Mutations in a nanobody modelled against HypC

The target was the hydrogenase expression/formation protein HypC from Sulfolobaceae.

Target sequence: MEYDPYDIAHVGKIIEIQGEEARVDFNGIIRNVKISLVNAKVGDYVLVHAGYAIKVLNAEEVEEDLKNKLKSLLSD

Starting nanobody, numbered sequentially along the chain: EVQLQASGGGLVQAGGSLRLSCAASRSISSVLLGGWYRQAPGKQRELVASILSNGSTIYPDSVKGRFAISRDNAENTVYLQMNSLKPEDTAVYYCNTIYDNLREFWGQGTQVTVSS

The structures described here, and every conclusion drawn about binding, come from computational prediction and not from measurement.

The first design carried N96F in CDR3 and ranked higher than the starting nanobody. Asn96 had only grazed the target's Ile8, whereas Phe96 packed against it. An aromatic ring probably offered this aliphatic side chain a better partner than a small polar amide, and the mutation was carried forward.

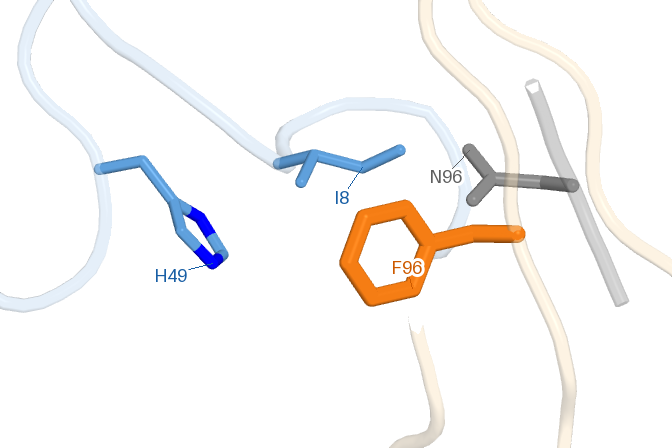
N96F is shown near the target's Ile8 and His49, with the old side chain in gray, the new one in orange and target residues in blue. These views use one predicted model apiece and draw its polar contacts as dashes; the text follows the consensus of the predictions, so the two can differ.

S56D, in CDR2, left predicted affinity about level with the best design so far. Like the serine, Asp56 made only marginal contact with the target's Leu37. A short, charged side chain has little to offer a leucine, and the mutation was not kept.

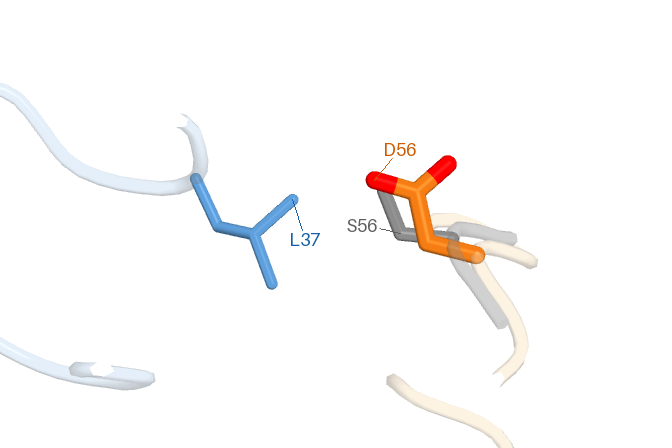
S56D is shown beside the target's Leu37.

With I58P, also in CDR2, the design ranked far lower. Ile58 had packed against the target's Tyr52, but the proline held no stable contact with HypC. Besides removing that hydrophobic contact, proline restricts the backbone and lacks an amide hydrogen, so it may have disturbed the neighbouring binder residues. Isoleucine stayed.

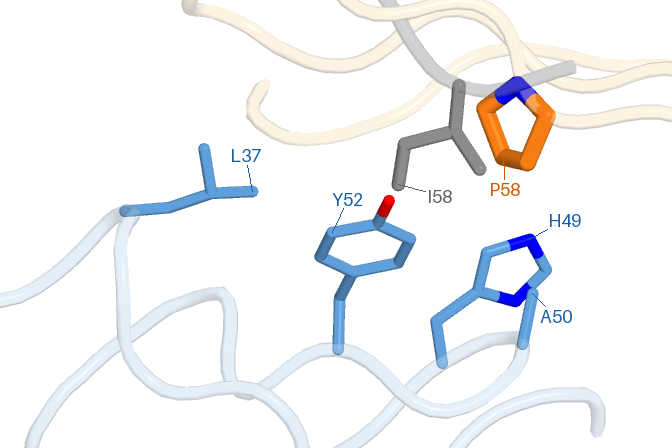
I58P is shown with the target's Leu37, His49, Ala50 and Tyr52.

The predicted effect of L102Y, in CDR3, was negative. Leu102 had rested on the target's Leu57 and Glu61. Tyrosine kept both contacts, reached the target's Leu47 and formed hydrogen bonds with Lys55 and Glu61, but the binder's Leu32 lost its packing on the target's Ile54. Accommodating the rigid ring may have cost more than the new bonds returned, and the mutation was dropped.

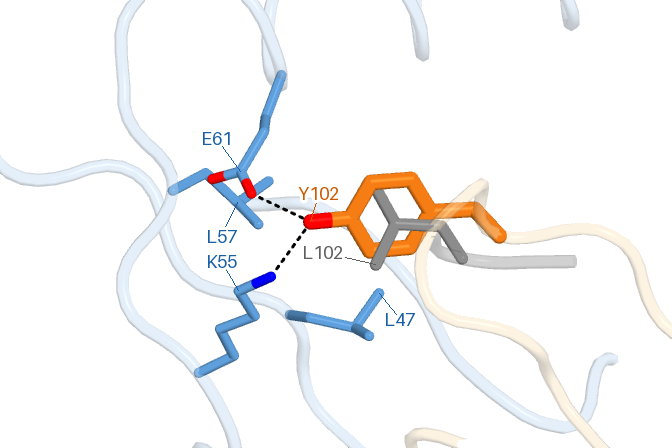
L102Y is shown among the target's Leu47, Lys55, Leu57 and Glu61.

E104A, further along CDR3, was predicted to be tolerated, with no clear gain or loss. Glu104 had merely brushed the target's Ile8 and Ala9, and the alanine had no persistent partner. The glutamate therefore seemed to contribute little, although removing it gave no reason to replace the best design so far.

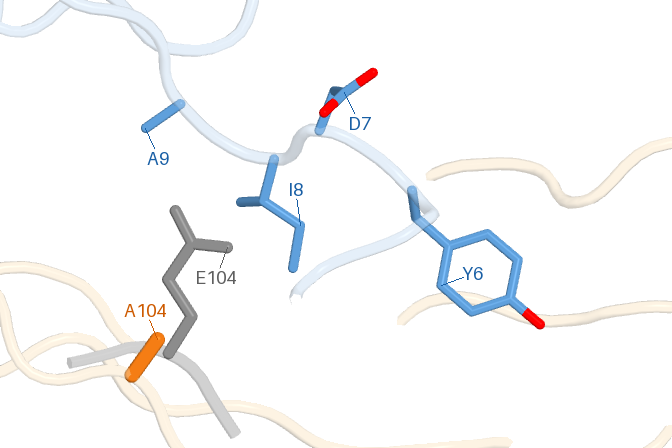
E104A is shown near the target's Tyr6, Asp7, Ile8 and Ala9.

Predicted affinity increased with S56H in CDR2. Where serine had scarcely reached the target's Leu37, histidine packed against it. The larger, flat imidazole probably covered a nonpolar surface that both serine and aspartate were too short to use. This mutation joined N96F in the best design so far.

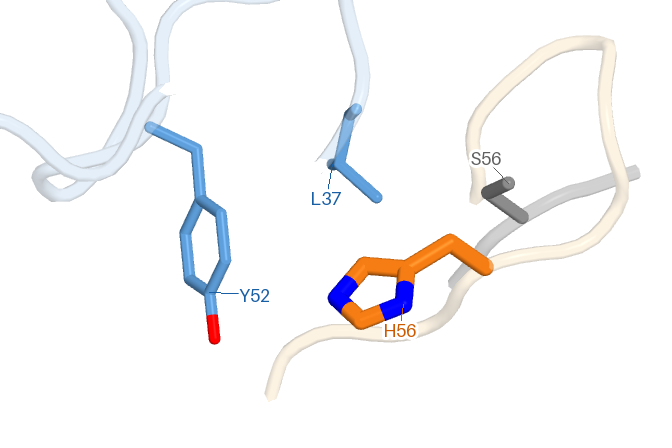
S56H is shown with the target's Leu37 and Tyr52.

E104R made the nanobody more likely to bind, by the model, and was also retained. In the design carrying His56, Glu104 had lain against the target's Ile8. Arg104 instead packed on the target's Pro5 and Tyr6, hydrogen-bonded to the backbone of Tyr6 and Ala9, and formed a salt bridge with Asp65. Elsewhere, the binder's Leu102 gained contact with the target's Lys55 and the binder's Trp106 with Pro5, while the binder's Ile98 ceased to pack on Ile8. Since alanine had changed little, the benefit probably came from what arginine added: a long side chain able to donate hydrogen bonds to both backbone carbonyls and a carboxylate.

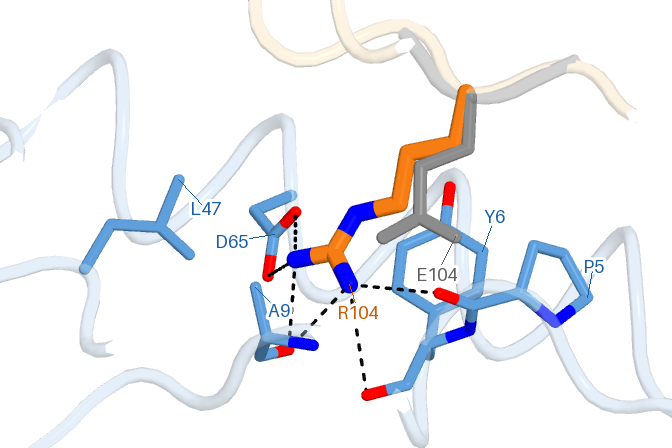
E104R is shown with the target's Pro5, Tyr6, Ala9, Leu47 and Asp65, with the old binder laid onto the new pose.

L102G ranked lower than the best design so far, which now held N96F, S56H and E104R. The leucine had packed against the target's Lys55, Leu57 and Glu61, whereas glycine only skimmed Tyr6. New contacts from the binder's Arg45 to the target's Asp7, and from Arg104 to the target's Ala9, did not make up the difference. Position 102 appeared to need a side chain to cover this surface, and glycine may also have loosened the loop. Leucine was kept.

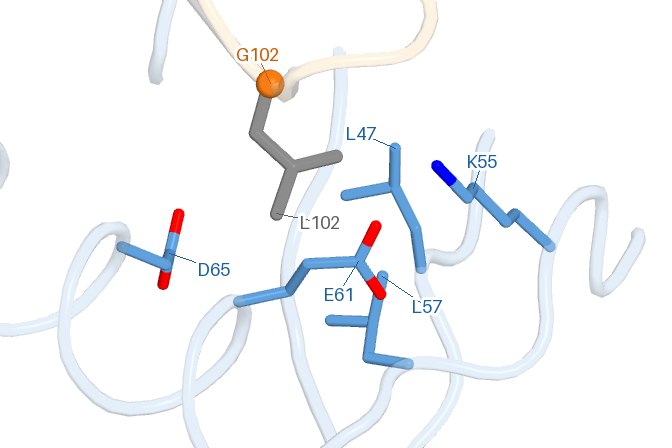
L102G is shown with the target's Leu47, Lys55, Leu57, Glu61 and Asp65.

L32D, in CDR1, was predicted to be severely damaging. Leu32 had packed on the target's Ile54 and Lys55. Aspartate stayed against Lys55 and formed a salt bridge with it, but no longer covered Ile54, and the binder's Leu102 also lost its contact with Lys55. The ion pair was apparently poor compensation for the lost hydrophobic packing, perhaps because a carboxylate is costly to remove from water. The mutation was discarded.

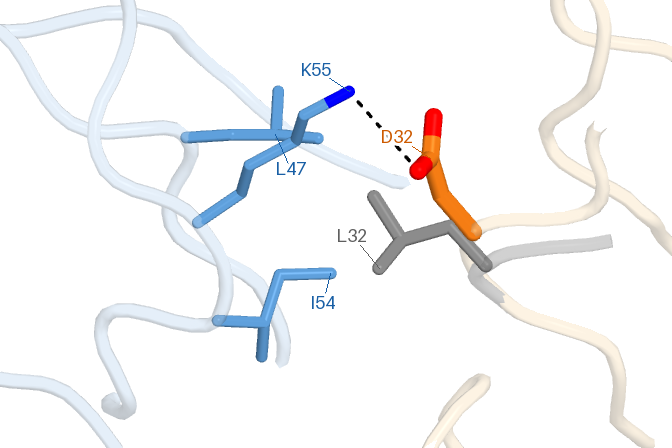
L32D is shown beside the target's Leu47, Ile54 and Lys55.

Predicted affinity decreased sharply with S50G in CDR2. Ser50 had both packed against the target's His49 and formed a hydrogen bond with it. With glycine, the model could not place the nanobody reliably, so the new contacts could not be interpreted. The serine, which was retained, may help to fix the binder's position, although added backbone flexibility could also have contributed to the loss.

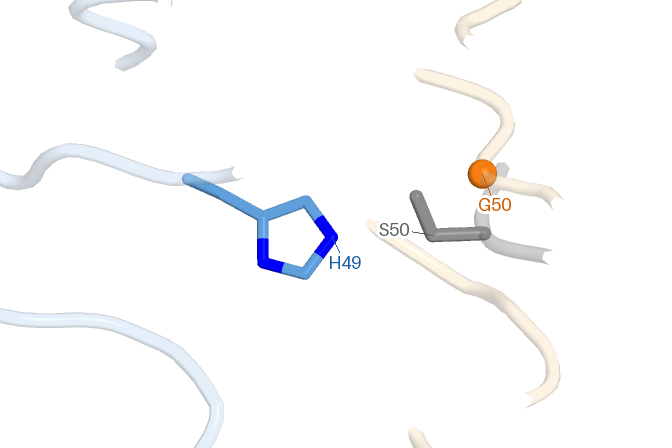
S50G is shown with the target's His49.

The design with L102M ranked about the same as the best design so far. Methionine preserved the leucine's contacts with the target's Lys55, Leu57 and Glu61 and extended to Leu47 and Asp65. A flexible, nonpolar side chain of similar volume seemed able to fill the same role, but its longer reach brought no predicted advantage, and it was not adopted.

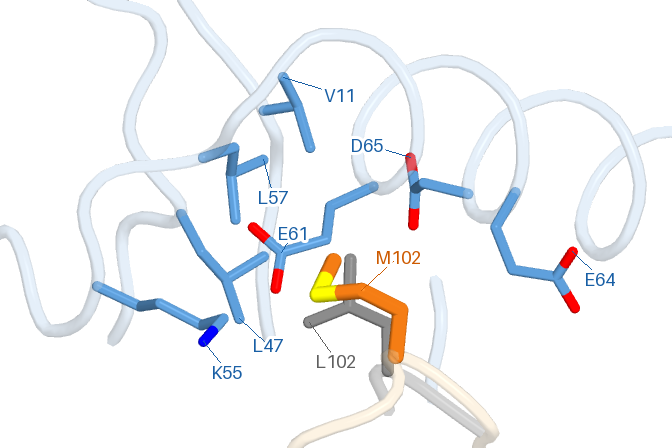
L102M is shown among target residues including Leu47, Lys55, Leu57, Glu61 and Asp65.

I98H, in CDR3, made the nanobody much less likely to bind, by the model. The direct contacts did not explain this, since both side chains only lightly touched the target's Ala9 and Leu47. However, the binder's Arg104 lost its hydrogen bond to the backbone of the target's Ala9 and its salt bridge with Asp65. Ile98, which stayed in place, may therefore support the loop arrangement that positions the arginine.

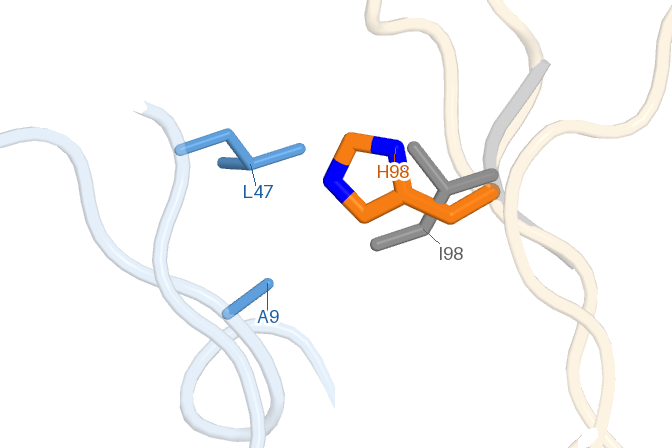
I98H is shown near the target's Ala9 and Leu47.

L102F had a strongly negative predicted effect and was set aside. Phenylalanine kept the leucine's contacts with the target's Lys55, Leu57 and Glu61 and added Leu47, so lost contacts could not account for the result. Taken with tyrosine and methionine, it suggested that the site suited an aliphatic chain better than a rigid ring. Tyrosine's hydrogen bonds may have softened its penalty, although the two aromatic residues were tested in different backgrounds.

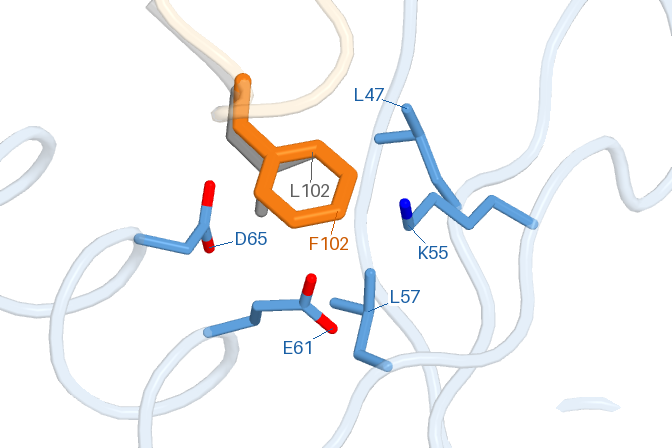
L102F is shown with the target's Leu47, Lys55, Leu57, Glu61 and Asp65.

R104Y was predicted to be tolerated, ranking roughly level with the best design so far. Tyrosine gave up the arginine's salt bridge, backbone hydrogen bonds and contact with the target's Pro5. It packed instead on the target's Tyr6 and Ile8 and hydrogen-bonded to Asp65 and Lys69. A positive charge thus seemed dispensable if the side chain could still make a polar link to Asp65. With no gain from the exchange, arginine remained.

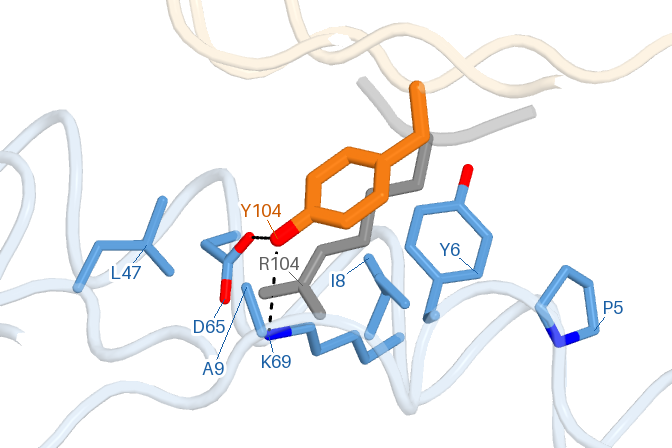
R104Y is shown among target residues including Tyr6, Ile8, Asp65 and Lys69.

The design carrying L52R, in CDR2, ranked lower. Leu52 had packed against the target's Ile54. Arginine maintained that contact, added one with the target's Leu37 and hydrogen-bonded to the backbone of Ile54. The contacts alone did not explain the decline, but a long, charged side chain may have fitted poorly between these nonpolar residues. The mutation was not carried forward.

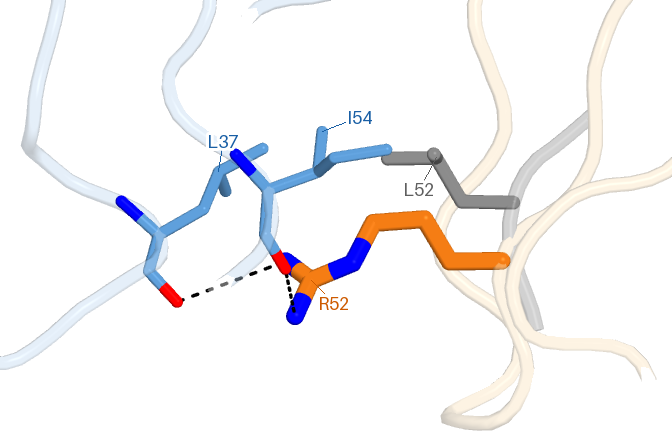
L52R is shown with the target's Leu37 and Ile54.

With R104L, predicted affinity decreased. Leucine packed on the target's Ile8 but replaced none of the arginine's interactions with Pro5, Tyr6, Ala9 or Asp65, and the binder's Leu102 lost contact with the target's Lys55. Nonpolar packing alone appeared insufficient at this position, so arginine was kept.

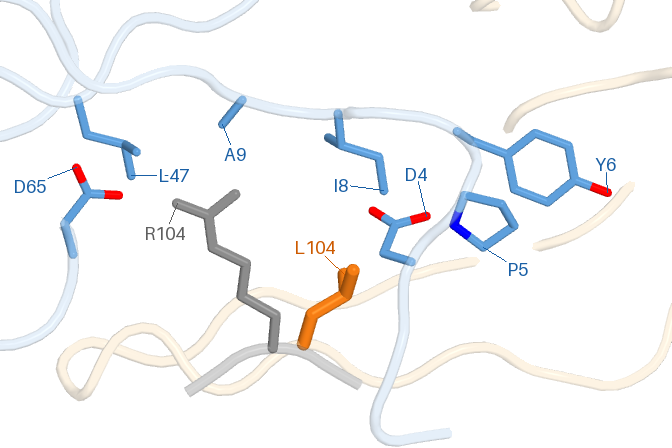
R104L is shown among target residues including Pro5, Tyr6, Ile8, Ala9 and Asp65.

L52F was predicted to be damaging. Phenylalanine retained the leucine's contact with the target's Ile54 and spread onto Leu37, His49 and Tyr52, while the binder's Ile98 regained its packing on the target's Ile8. As with arginine, a larger residue touched more of HypC yet fared worse. This pointed to a limit of size or shape at position 52, although the contacts did not establish the cause, and leucine stayed.

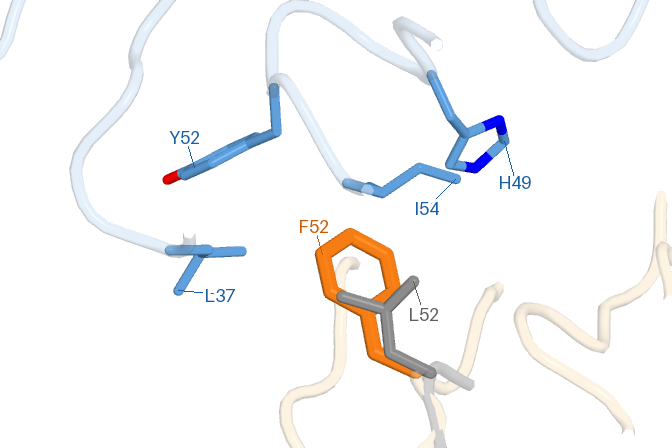
L52F is shown with the target's Leu37, His49, Tyr52 and Ile54.

R104F ranked lower than the best design so far and was not retained. Phenylalanine packed only on the target's Asp4, giving up the arginine's contacts with Pro5 and Tyr6, its backbone hydrogen bonds and its salt bridge with Asp65. Because tyrosine had matched arginine and differs from phenylalanine only by a hydroxyl, the comparison supported a role for hydrogen bonding at this position.

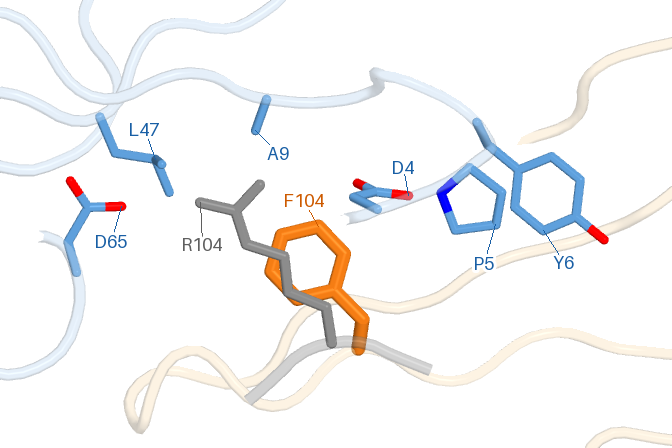
R104F is shown among target residues including Asp4, Pro5, Tyr6, Ala9 and Asp65.

The best design overall combined N96F, S56H and E104R. It ranked far higher than the starting nanobody, and its interface was predicted with moderate confidence.

Final sequence: EVQLQASGGGLVQAGGSLRLSCAASRSISSVLLGGWYRQAPGKQRELVASILSNGHTIYPDSVKGRFAISRDNAENTVYLQMNSLKPEDTAVYYCFTIYDNLRRFWGQGTQVTVSS

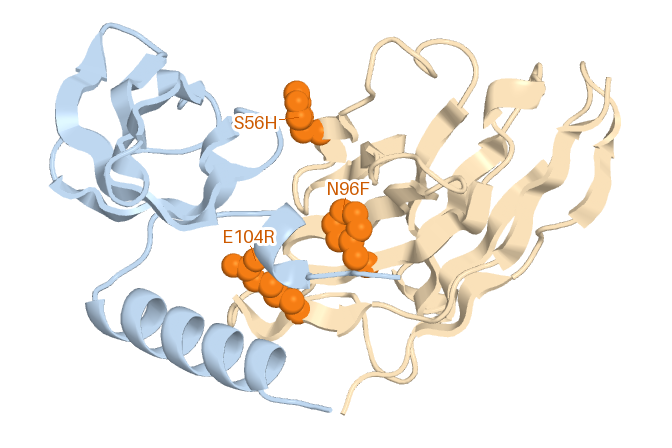
The final complex is shown with the target in pale blue, the binder in pale orange and the side chains that differ from the start as orange spheres.

Taken together, the predictions favored a binder that covered the nonpolar surface of HypC with side chains of fitting size. The target's Ile8 suited an aromatic partner at binder position 96, and its Leu37 was better served by histidine at 56 than by serine or aspartate. Around the target's Ile54, leucines were preferred at 32 and 52, while Ile58 covered the target's Ala50 and Tyr52. Position 102, facing the target's Lys55, Leu57 and Glu61, called for leucine or methionine. The binder's Leu33 and framework residues Tyr37, Arg45, Leu47, Tyr94 and Trp106 also contacted the target in the final model, but their importance was not tested.

Polar interactions were favored at the binder's Ser50, which bonded to the target's His49, and at position 104, where arginine or tyrosine reached the target's Asp65. Ile98 appeared to matter indirectly, by supporting Arg104. The predictions argued against aspartate at 32, glycine at 50, larger residues at 52, proline at 58, histidine at 98, glycine or aromatic rings at 102, and purely nonpolar replacements for Arg104. Additional contacts, even hydrogen bonds and salt bridges, did not in themselves raise predicted affinity; the favored mutations were those that made use of poorly engaged positions while largely preserving the packing around them.